The binder in this design run, a nanobody, covers a surface of a bacterial HEAT repeat domain-containing protein made mostly of helices, with a few connecting loops. Greasy, polar and charged side chains all lie within its reach.

Target sequence: MPITMQQVLAEIDKDEPSYEALALLGPEALPHLQLIAEADDPLKSSKAVYAASLIGGAGAVEVLRKAADHHDPQVRIAVAQGLQNLAAVAPTDLVMKSLNDHDSGVRKLALMTAGKLNRADFKQRITAIAQGDPEEHLRKAASVAAKKLEVR

Starting nanobody: QVQLQESGGGLVQAGGSLRLSCAASGTILSINFTGWYRQAPGKEREFVAAITSVGLTLYADSVKGRFTISRDNAKNTVYLQMNSLKPEDTAVYYCAVLVAGRGGYDSTDYWGQGTQVTVSS

This is the structural model for those sequences.
């Protein structure tokens, strides 16, 4: 039985969706999630982006790439969080894009993700944030993430 | 606008436990991150732990394995369970939330007033 937009929206429209339930719908849900992610409803779009990241695959990467250019930071924050779910195949350029975002909220969530991914690619940027980000709490968060990278 | 009410601080003996609460009210639908920070006398404020709306967590090394952050969505409350407390955990603990920006606005951090935790030796 094909996955319908109605099935996806039934979960997305909850205040607190089950992202596990959304992920269990599998890759057939990705076209629906992409449409929701591209909509101008940043709360629903952010939920759809995160759900897509849990499904994974090339379709999920494309959902996140498009959402990384969204005008609202709320949606770009979901990209930053979702990149951790792509694990080893998380595109380095997307993680770096989130770490360089103008919005401090996006950078904050990107630091959490970069710390979880624990890849050397991010070390120089995270160290720069720890030393020079305008936001004190981001400098502190980056220091935590940089210590994880010192383990190599 | 978001209002934060911290609770659960107090005096406890070393080795003991406390649970801090951060209850959020107001415009809470856009909260994407809740963090705990602490400041001991004469020291800079430092990061302790954080949880996102989707359950991603992060801990400072000094508290990892002893502290657990969690969220009760029905109560719009984030908890910090602090076990195996040490005198060096003595500080004012602050809750902070990130409200993600939208509609042309930047993301905004809101801070609580803090709750005192004192660990006696």
């Amino acid at each position: 039985m094909p996955i319908t937009m109605q099935q996806v929206l039934a979960e997305i429209d909850k205040d607190e969706p089950s992202y596990e339930a959304l992920a269990l719908l599998g890759p057939e849900a990705l076209p629906h999630l992409q449409l929701i992610a591209e909509a101008d409803d940043p709360l629903k779009s952010s939920k759809a982006v995160y759900a897509a990241s849990l499904i994974g695959g090339a379709g999920a990467v494309e959902v996140l790439r498009k959402a990384a250019d969204h005008h609202d930071p709320q949606v770009r924050i979901a990209v930053a969080q979702g990149l951790q779910n792509l694990a080893a195949v998380a595109p380095t350029d997307l993680v770096m894009k989130s770490l360089n975002d103008h919005d401090s909220g996006v950078r904050k969530l990107a630091l959490m993700t970069a710390g979880k991914l624990n890849r050397a690619d991010f070390k120089q940027r995270i160290t720069a944030i720890a030393q020079g980000d305008p936001e004190e709490h981001l400098r502190k968060a980056a220091s935590v993430a940089a210590k994880k990278l010192e383990v190599r | 606008q978001v209002q934060l009410q911290e609770s659960g601080g107090g005096l406890v003996q070393a080795g003991g436990s406390l649970r801090l609460s951060c209850a959020a009210s107001g415009t809470i639908l856009s909260i994407n991150f809740t963090g705990w920070y602490r400041q001991a006398p004469g020291k800079e404020r430092e990061f302790v732990a954080a949880i996102t709306s989707v359950g991603l967590t992060l801990y400072a090394d000094s508290v990892k394995g002893r502290f657990t952050i969690s969220r009760d969505n029905a109560k719009n409350t984030v908890y910090l369970q602090m076990n195996s407390l040490k005198p060096e955990d003595t500080a004012v603990y602050y809750c902070a939330v990130l409200v993600a920006g939208r509609g042309g606005y930047d993301s905004t951090d809101y801070w609580g007033q803090g709750t005192q935790v004192t660990v006696s030796s």

Nothing here comes from an assay: every structure and every effect on binding is a model's prediction. Residues are numbered sequentially along each chain, without an antibody numbering scheme. Each step makes several changes to the nanobody at once and is compared with the current lead, initially the starting design.

Problem: Is the N32L/F33L/L58F variant expected to keep, gain or lose binding?

Solution: It is likely to keep it, at about the same level. In CDR1, Leu32 retains the target's Ile77 and adds Gln74, while Leu33 keeps target Lys108 but trades Leu109 for Met112. In CDR2, Phe58 leaves target Val144 for Gln84 and Lys116. The contacts seem mostly reshuffled, and the starting design remains the current lead.

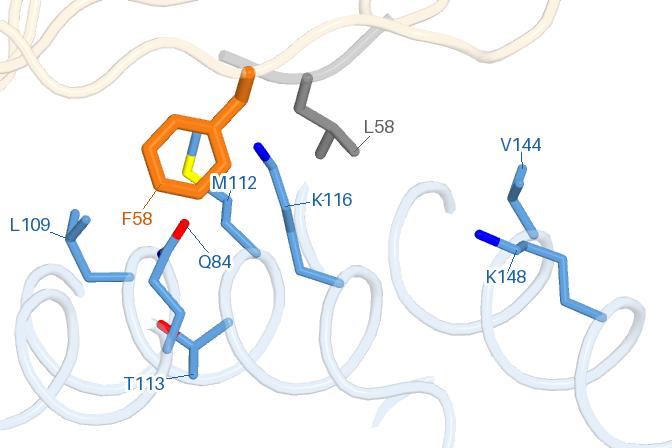
L58F near target Gln84, Met112 and Lys116, with the old side chain gray, the new one orange and target residues blue. Here and below, any dashes link polar atoms that lie close in one sampled model; some don't hold up in repeat predictions, and the text doesn't count them.

Problem: What consequence does F33W/V54A/G101S have for binding?

Solution: Predicted binding becomes much weaker, and the variant cannot be placed reliably. In the current lead, Phe33 rests against the target's Lys108 and Leu109, Val54 meets target Tyr19 and Tyr50, and Gly101 in CDR3 makes a backbone hydrogen bond with target Gln74. Tryptophan may crowd the first site, while alanine may underfill the second.

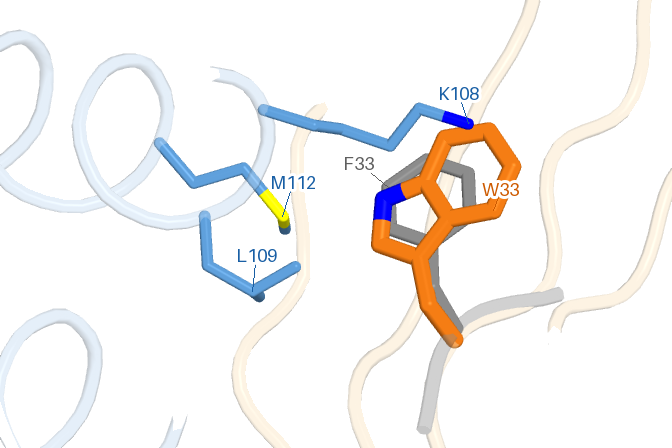
F33W overlaid on the earlier pose, beside target Lys108, Leu109 and Met112.

Problem: Is V54T/L56I/G103S an upgrade?

Solution: No, a large predicted downgrade, with no dependable pose. Threonine puts a hydroxyl where Val54 offered only carbon to the target's tyrosines. Leu56 had lain against target Gln84 and Met112, and Gly103 had bonded through its backbone to target Asp72. Added polarity or a stiffer CDR3 could be responsible.

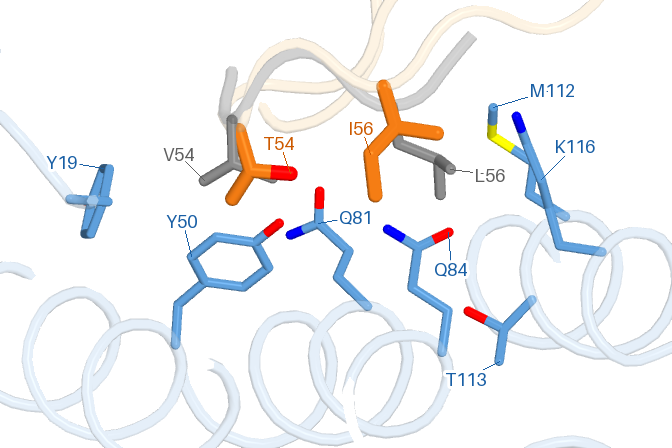
L56I and V54T overlaid on the earlier pose, near target Tyr19, Tyr50, Gln84 and Met112.

Problem: In what direction, if any, would F33Y/Y105T/S107Y move binding?

Solution: Sharply downward, by prediction, leaving the pose uncertain. Position 33 gains a hydroxyl near the target's Lys108 and Leu109. In CDR3, the nanobody gives up Tyr105, which only grazed target Pro73, and Ser107, which hydrogen-bonded to target Asp103. These contacts do not identify a culprit.

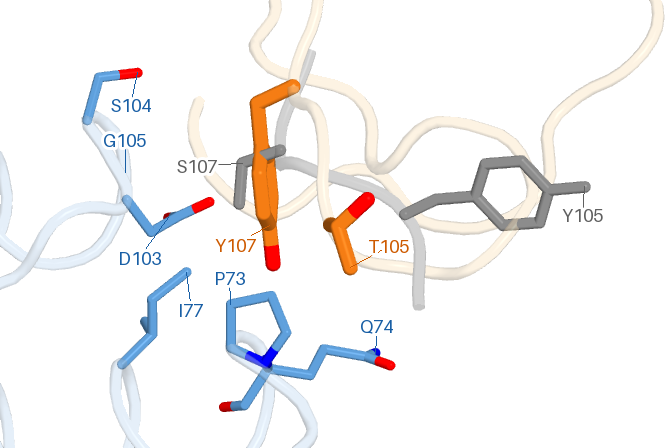
S107Y and Y105T near target Pro73, Ile77 and Asp103.

Problem: Does I28D/N32Y/S107A favor or disfavor binding?

Solution: It strongly disfavors predicted binding, and no convincing complex emerges. The nanobody's Ile28 had no lasting target contact, but Asn32 sat against target Ile77, where tyrosine may be too large. Alanine at 107 also lacks the hydroxyl that serine offered target Asp103.

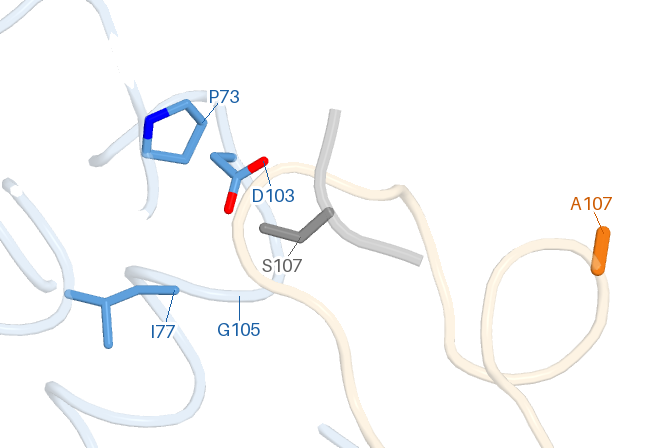
S107A overlaid on the earlier pose, near target Pro73, Ile77 and Asp103.

Problem: Is V54I/L56I/A100R an improvement or a regression relative to the current lead?

Solution: A predicted improvement, and it becomes the current lead. The pose shifts. Ile54 keeps the target's Tyr19 and Tyr50, adds Ser46 and Lys47, and bonds to Tyr19 through the backbone. Ile56 moves from target Gln84 and Met112 to those same tyrosines and Gln81. In CDR3, Arg100 forms a salt bridge with target Asp72, where alanine had simply touched Gln74. Fuller burial of the aromatic rings and the new charge pair plausibly outweigh losses such as Thr52's hydrogen bond to target Gln81.

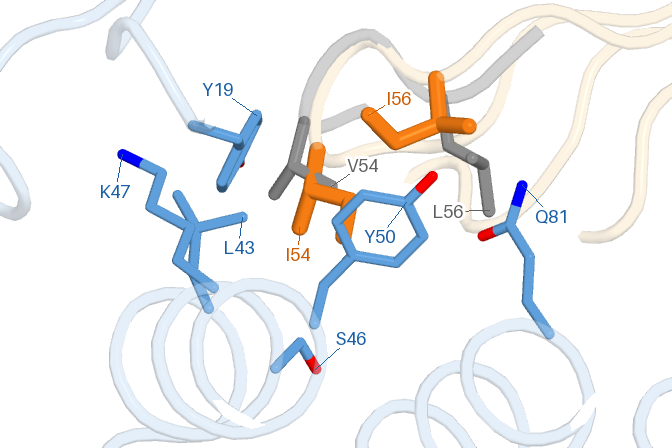
V54I and L56I near target Tyr19, Lys47 and Tyr50, with the old binder overlaid on the new pose.

Problem: Would the N32Y/I54S/I56L variant be expected to keep, gain or lose binding?

Solution: It is likely to lose a great deal, and its placement is unresolved. Serine is too small and polar to cover the target's Tyr19 and Tyr50 as Ile54 does, and leucine reshapes the neighboring contact at 56. Tyrosine at 32, where asparagine met target Gln74 and Ile77, may add crowding.

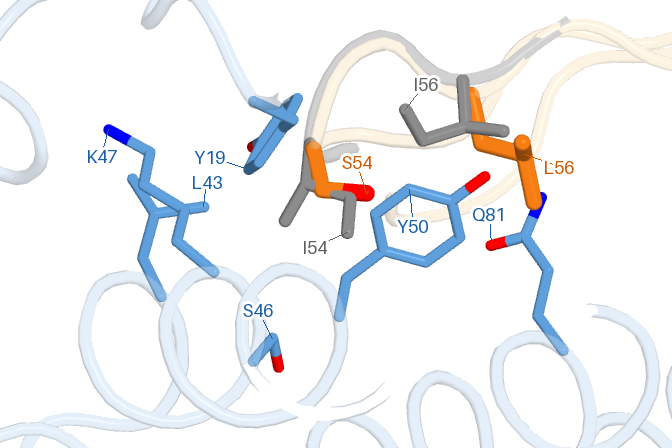
I54S and I56L overlaid on the earlier pose, near target Tyr19, Tyr50 and Gln81.

Problem: What does N32E/F33Y/S107Y do to binding?

Solution: Predicted binding becomes stronger, making this the current lead. Tyr107 gives up serine's side-chain bond to the target's Asp103, but makes backbone bonds to Asp103 and Ser104 and lays its ring against Pro73 and Ile77. Glu32 stays by target Ile77, and Tyr33 keeps target Lys108, Leu109 and Met112. Framework Glu44 gains a salt bridge to target Lys147. Covering nonpolar surface with the new ring is a plausible benefit. Yet F33Y/S107Y also featured in step 4, so its value seems to depend on the surrounding changes.

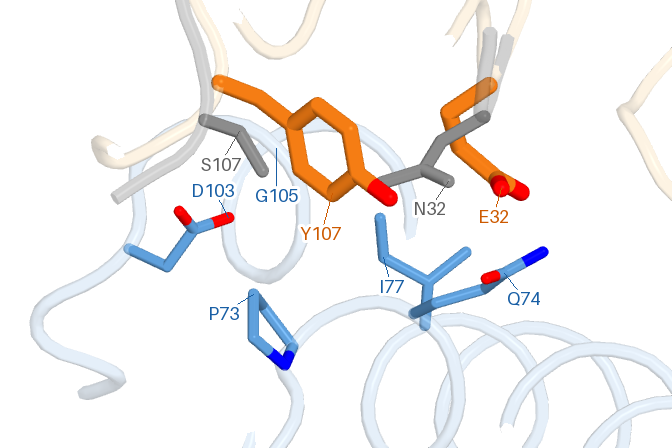
S107Y and N32E near target Pro73, Gln74, Ile77 and Asp103.

Problem: Is G55K/G103S/D109E an upgrade?

Solution: No, a steep predicted downgrade, without a trustworthy pose. The nanobody's Gly55 only brushed target Glu16, and Gly103 no longer had a steady partner. Asp109 in CDR3, however, made a salt bridge with target Lys108 and a hydrogen bond to His137. Glutamate keeps the charge, but its extra length may spoil that fit.

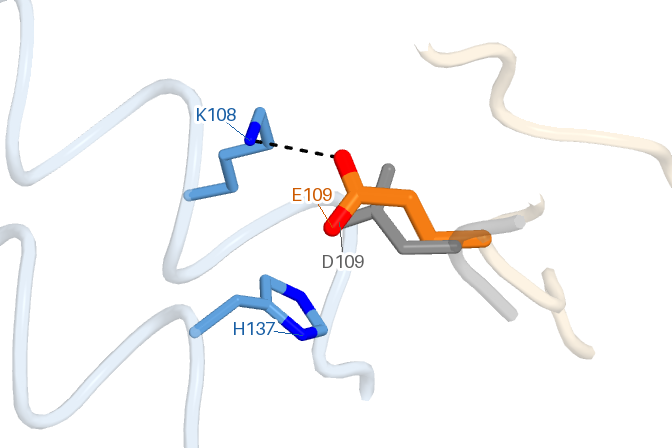
D109E beside target Lys108 and His137.

Problem: Which way, if any, would I28T/G55K/D109E move binding?

Solution: Far downward in the prediction, though there is a pose to inspect. Thr28, like isoleucine, makes no steady contact. Lys55 pairs with the target's Glu16, while the nanobody's Arg71 loses its own bridge to that residue. Glu109 keeps target Lys108 but loses His137. These losses may matter, but with contacts gained elsewhere they do not fully explain the drop.

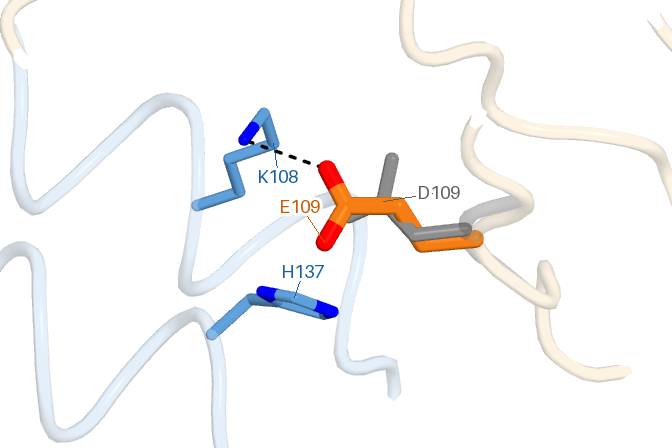
D109E with target Lys108 and His137.

Problem: Does E32W/Y33S/I56L favor or disfavor binding?

Solution: It heavily disfavors modelled binding, and the nanobody finds no settled position. Tryptophan adds bulk where Glu32 met the target's Ile77. Serine removes the ring that spanned target Lys108, Leu109 and Met112, and leucine alters the branching against target Tyr19 and Tyr50. CDR1 may end up both crowded and underfilled.

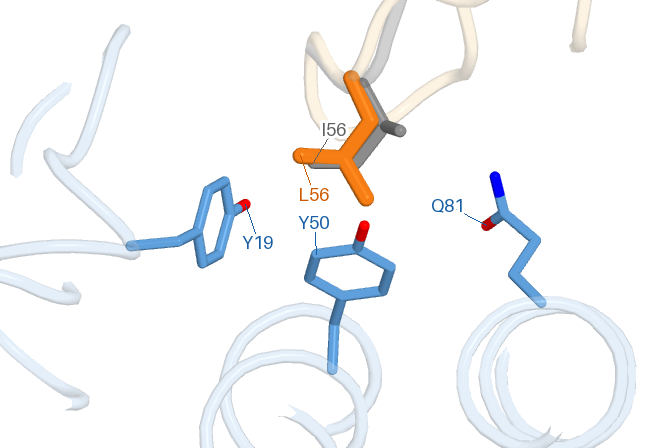
I56L overlaid on the earlier pose, near target Tyr19, Tyr50 and Gln81.

Problem: Is S53E/R100I/Y107E an improvement or a regression?

Solution: A large predicted regression, with no credible pose. Ser53 in CDR2 had hydrogen-bonded to the target's Gln74. Isoleucine cannot replace Arg100's salt bridge to target Asp72, and glutamate at 107 swaps a ring for negative charge near target Asp103. Both probably suit these acidic loops poorly.

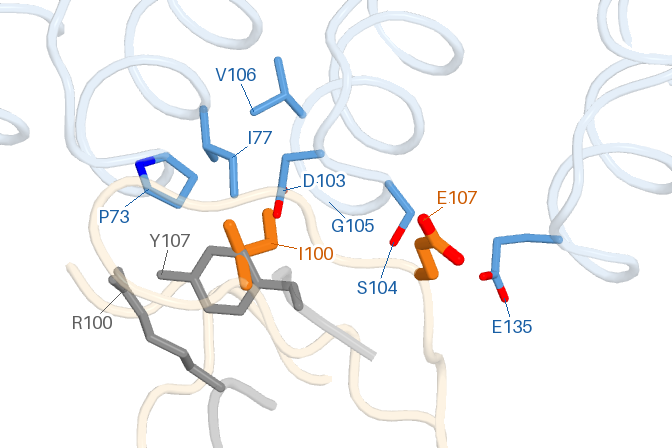
Y107E and R100I overlaid on the earlier pose, near target Pro73, Ile77 and Asp103.

Problem: Should we expect L29S/E32R/I54S to keep, gain or lose binding?

Solution: It is likely to lose much of it, and the pose is left in doubt. The nanobody's Leu29 had no regular target contact. Arg32 reverses a charge beside target Ile77, and Ser54 again removes the greasy side chain from target Tyr19 and Tyr50, which seems the more evident cost.

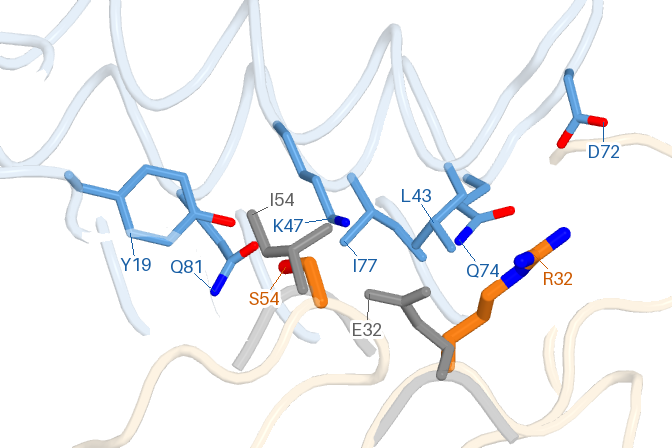
I54S and E32R overlaid on the earlier pose, near target Tyr19, Lys47, Gln74 and Ile77.

Problem: What consequence does Y33W/I54F/I56S have for binding?

Solution: Computed binding becomes far weaker, with no reliable placement. Larger rings replace Tyr33 against the target's Lys108 and Ile54 against target Tyr19, while serine strips away Ile56's nonpolar contact with both target tyrosines. Shape may matter as much as greasiness here, though these effects cannot be separated.

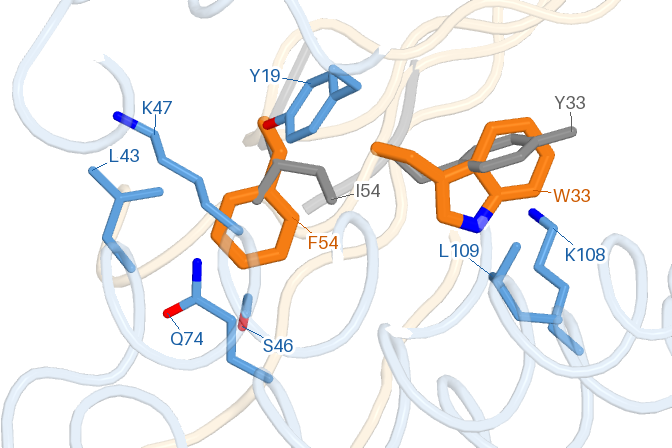
I54F and Y33W overlaid on the earlier pose, near target Tyr19, Lys47, Lys108 and Leu109.

Problem: Is T52Y/G55K/Y105H an upgrade?

Solution: Yes, a predicted upgrade, and it becomes the current lead. Thr52 had hardly reached the target's Gln81, whereas Tyr52 hydrogen-bonds to it and also meets Leu109. Lys55 forms a salt bridge with target Asp15 and lies along Glu16. His105 bonds to the backbone of target His71 and touches Pro73, where tyrosine had no steady contact. Three underused positions gain partners, which probably explains the result. Lys55 is evidently tolerated, so suspicion for steps 9 and 10 shifts toward their other shared change, D109E.

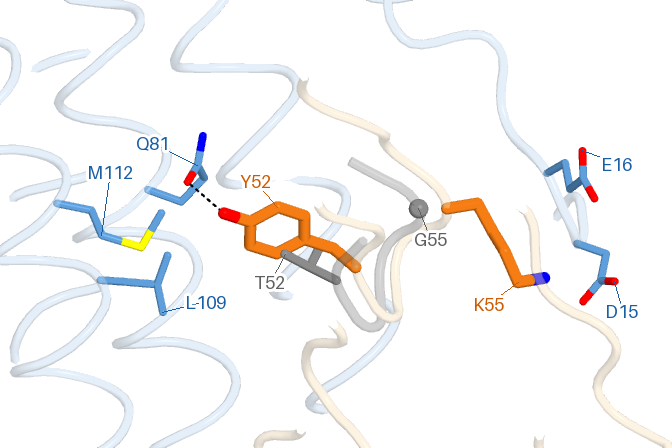
T52Y and G55K near target Asp15, Glu16, Gln81 and Leu109.

Problem: In what direction, if any, would Y52G/H105D/Y107N move binding?

Solution: Steeply downward, by prediction. The pose shifts, and none of the new residues holds a steady contact. Position 52 loses the target's Gln81 and Leu109, 105 loses His71 and Pro73, and 107 loses the patch around Ile77 and Asp103. Removing three rings along with their hydrogen bonds likely leaves too little to anchor the loops.

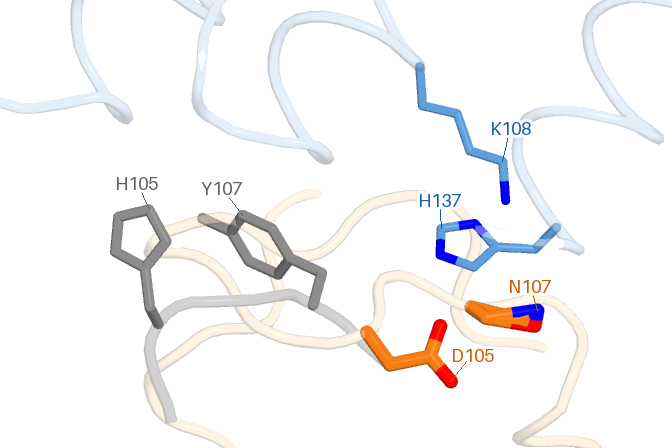
Y107N and H105D with target Lys108 and His137, the old binder overlaid on the new pose.

The best design overall comes from step 15 and carries the changes from steps 6, 8 and 15. Its predicted binding is far better than the start's, and its interface is modelled with confidence.

Final nanobody: QVQLQESGGGLVQAGGSLRLSCAASGTILSIEYTGWYRQAPGKEREFVAAIYSIKITLYADSVKGRFTISRDNAKNTVYLQMNSLKPEDTAVYYCAVLVRGRGGHDYTDYWGQGTQVTVSS

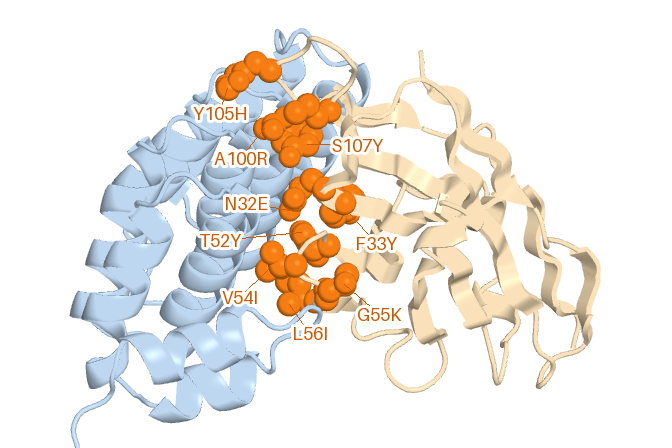
The whole final complex, with the target pale blue, the binder pale orange and side chains that differ from the start as orange spheres.

So what does this target want? In CDR2, the predictions favor isoleucines at 54 and 56 against the target's Tyr19 and Tyr50, and a tyrosine at 52 reaching target Gln81 and Leu109. They favor positive charge facing the target's acidic loops, with Lys55 at Asp15 and Arg100 at Asp72. In CDR3 they also favor His105 and Tyr107 around target Pro73, and a short acid at 109 for target Lys108. In CDR1, Glu32 by target Gln74 and Tyr33 against target Lys108 and Met112 complete the fit.

The predictions discourage small, polar or aromatic replacements at nanobody positions 54 and 56, bulky residues at 32, tryptophan or serine at 33, glutamate at 109, and new negative charge at 105 or 107. Because every change was tried in company, these preferences are inferences from combinations, and whether any of the designs really binds remains unknown.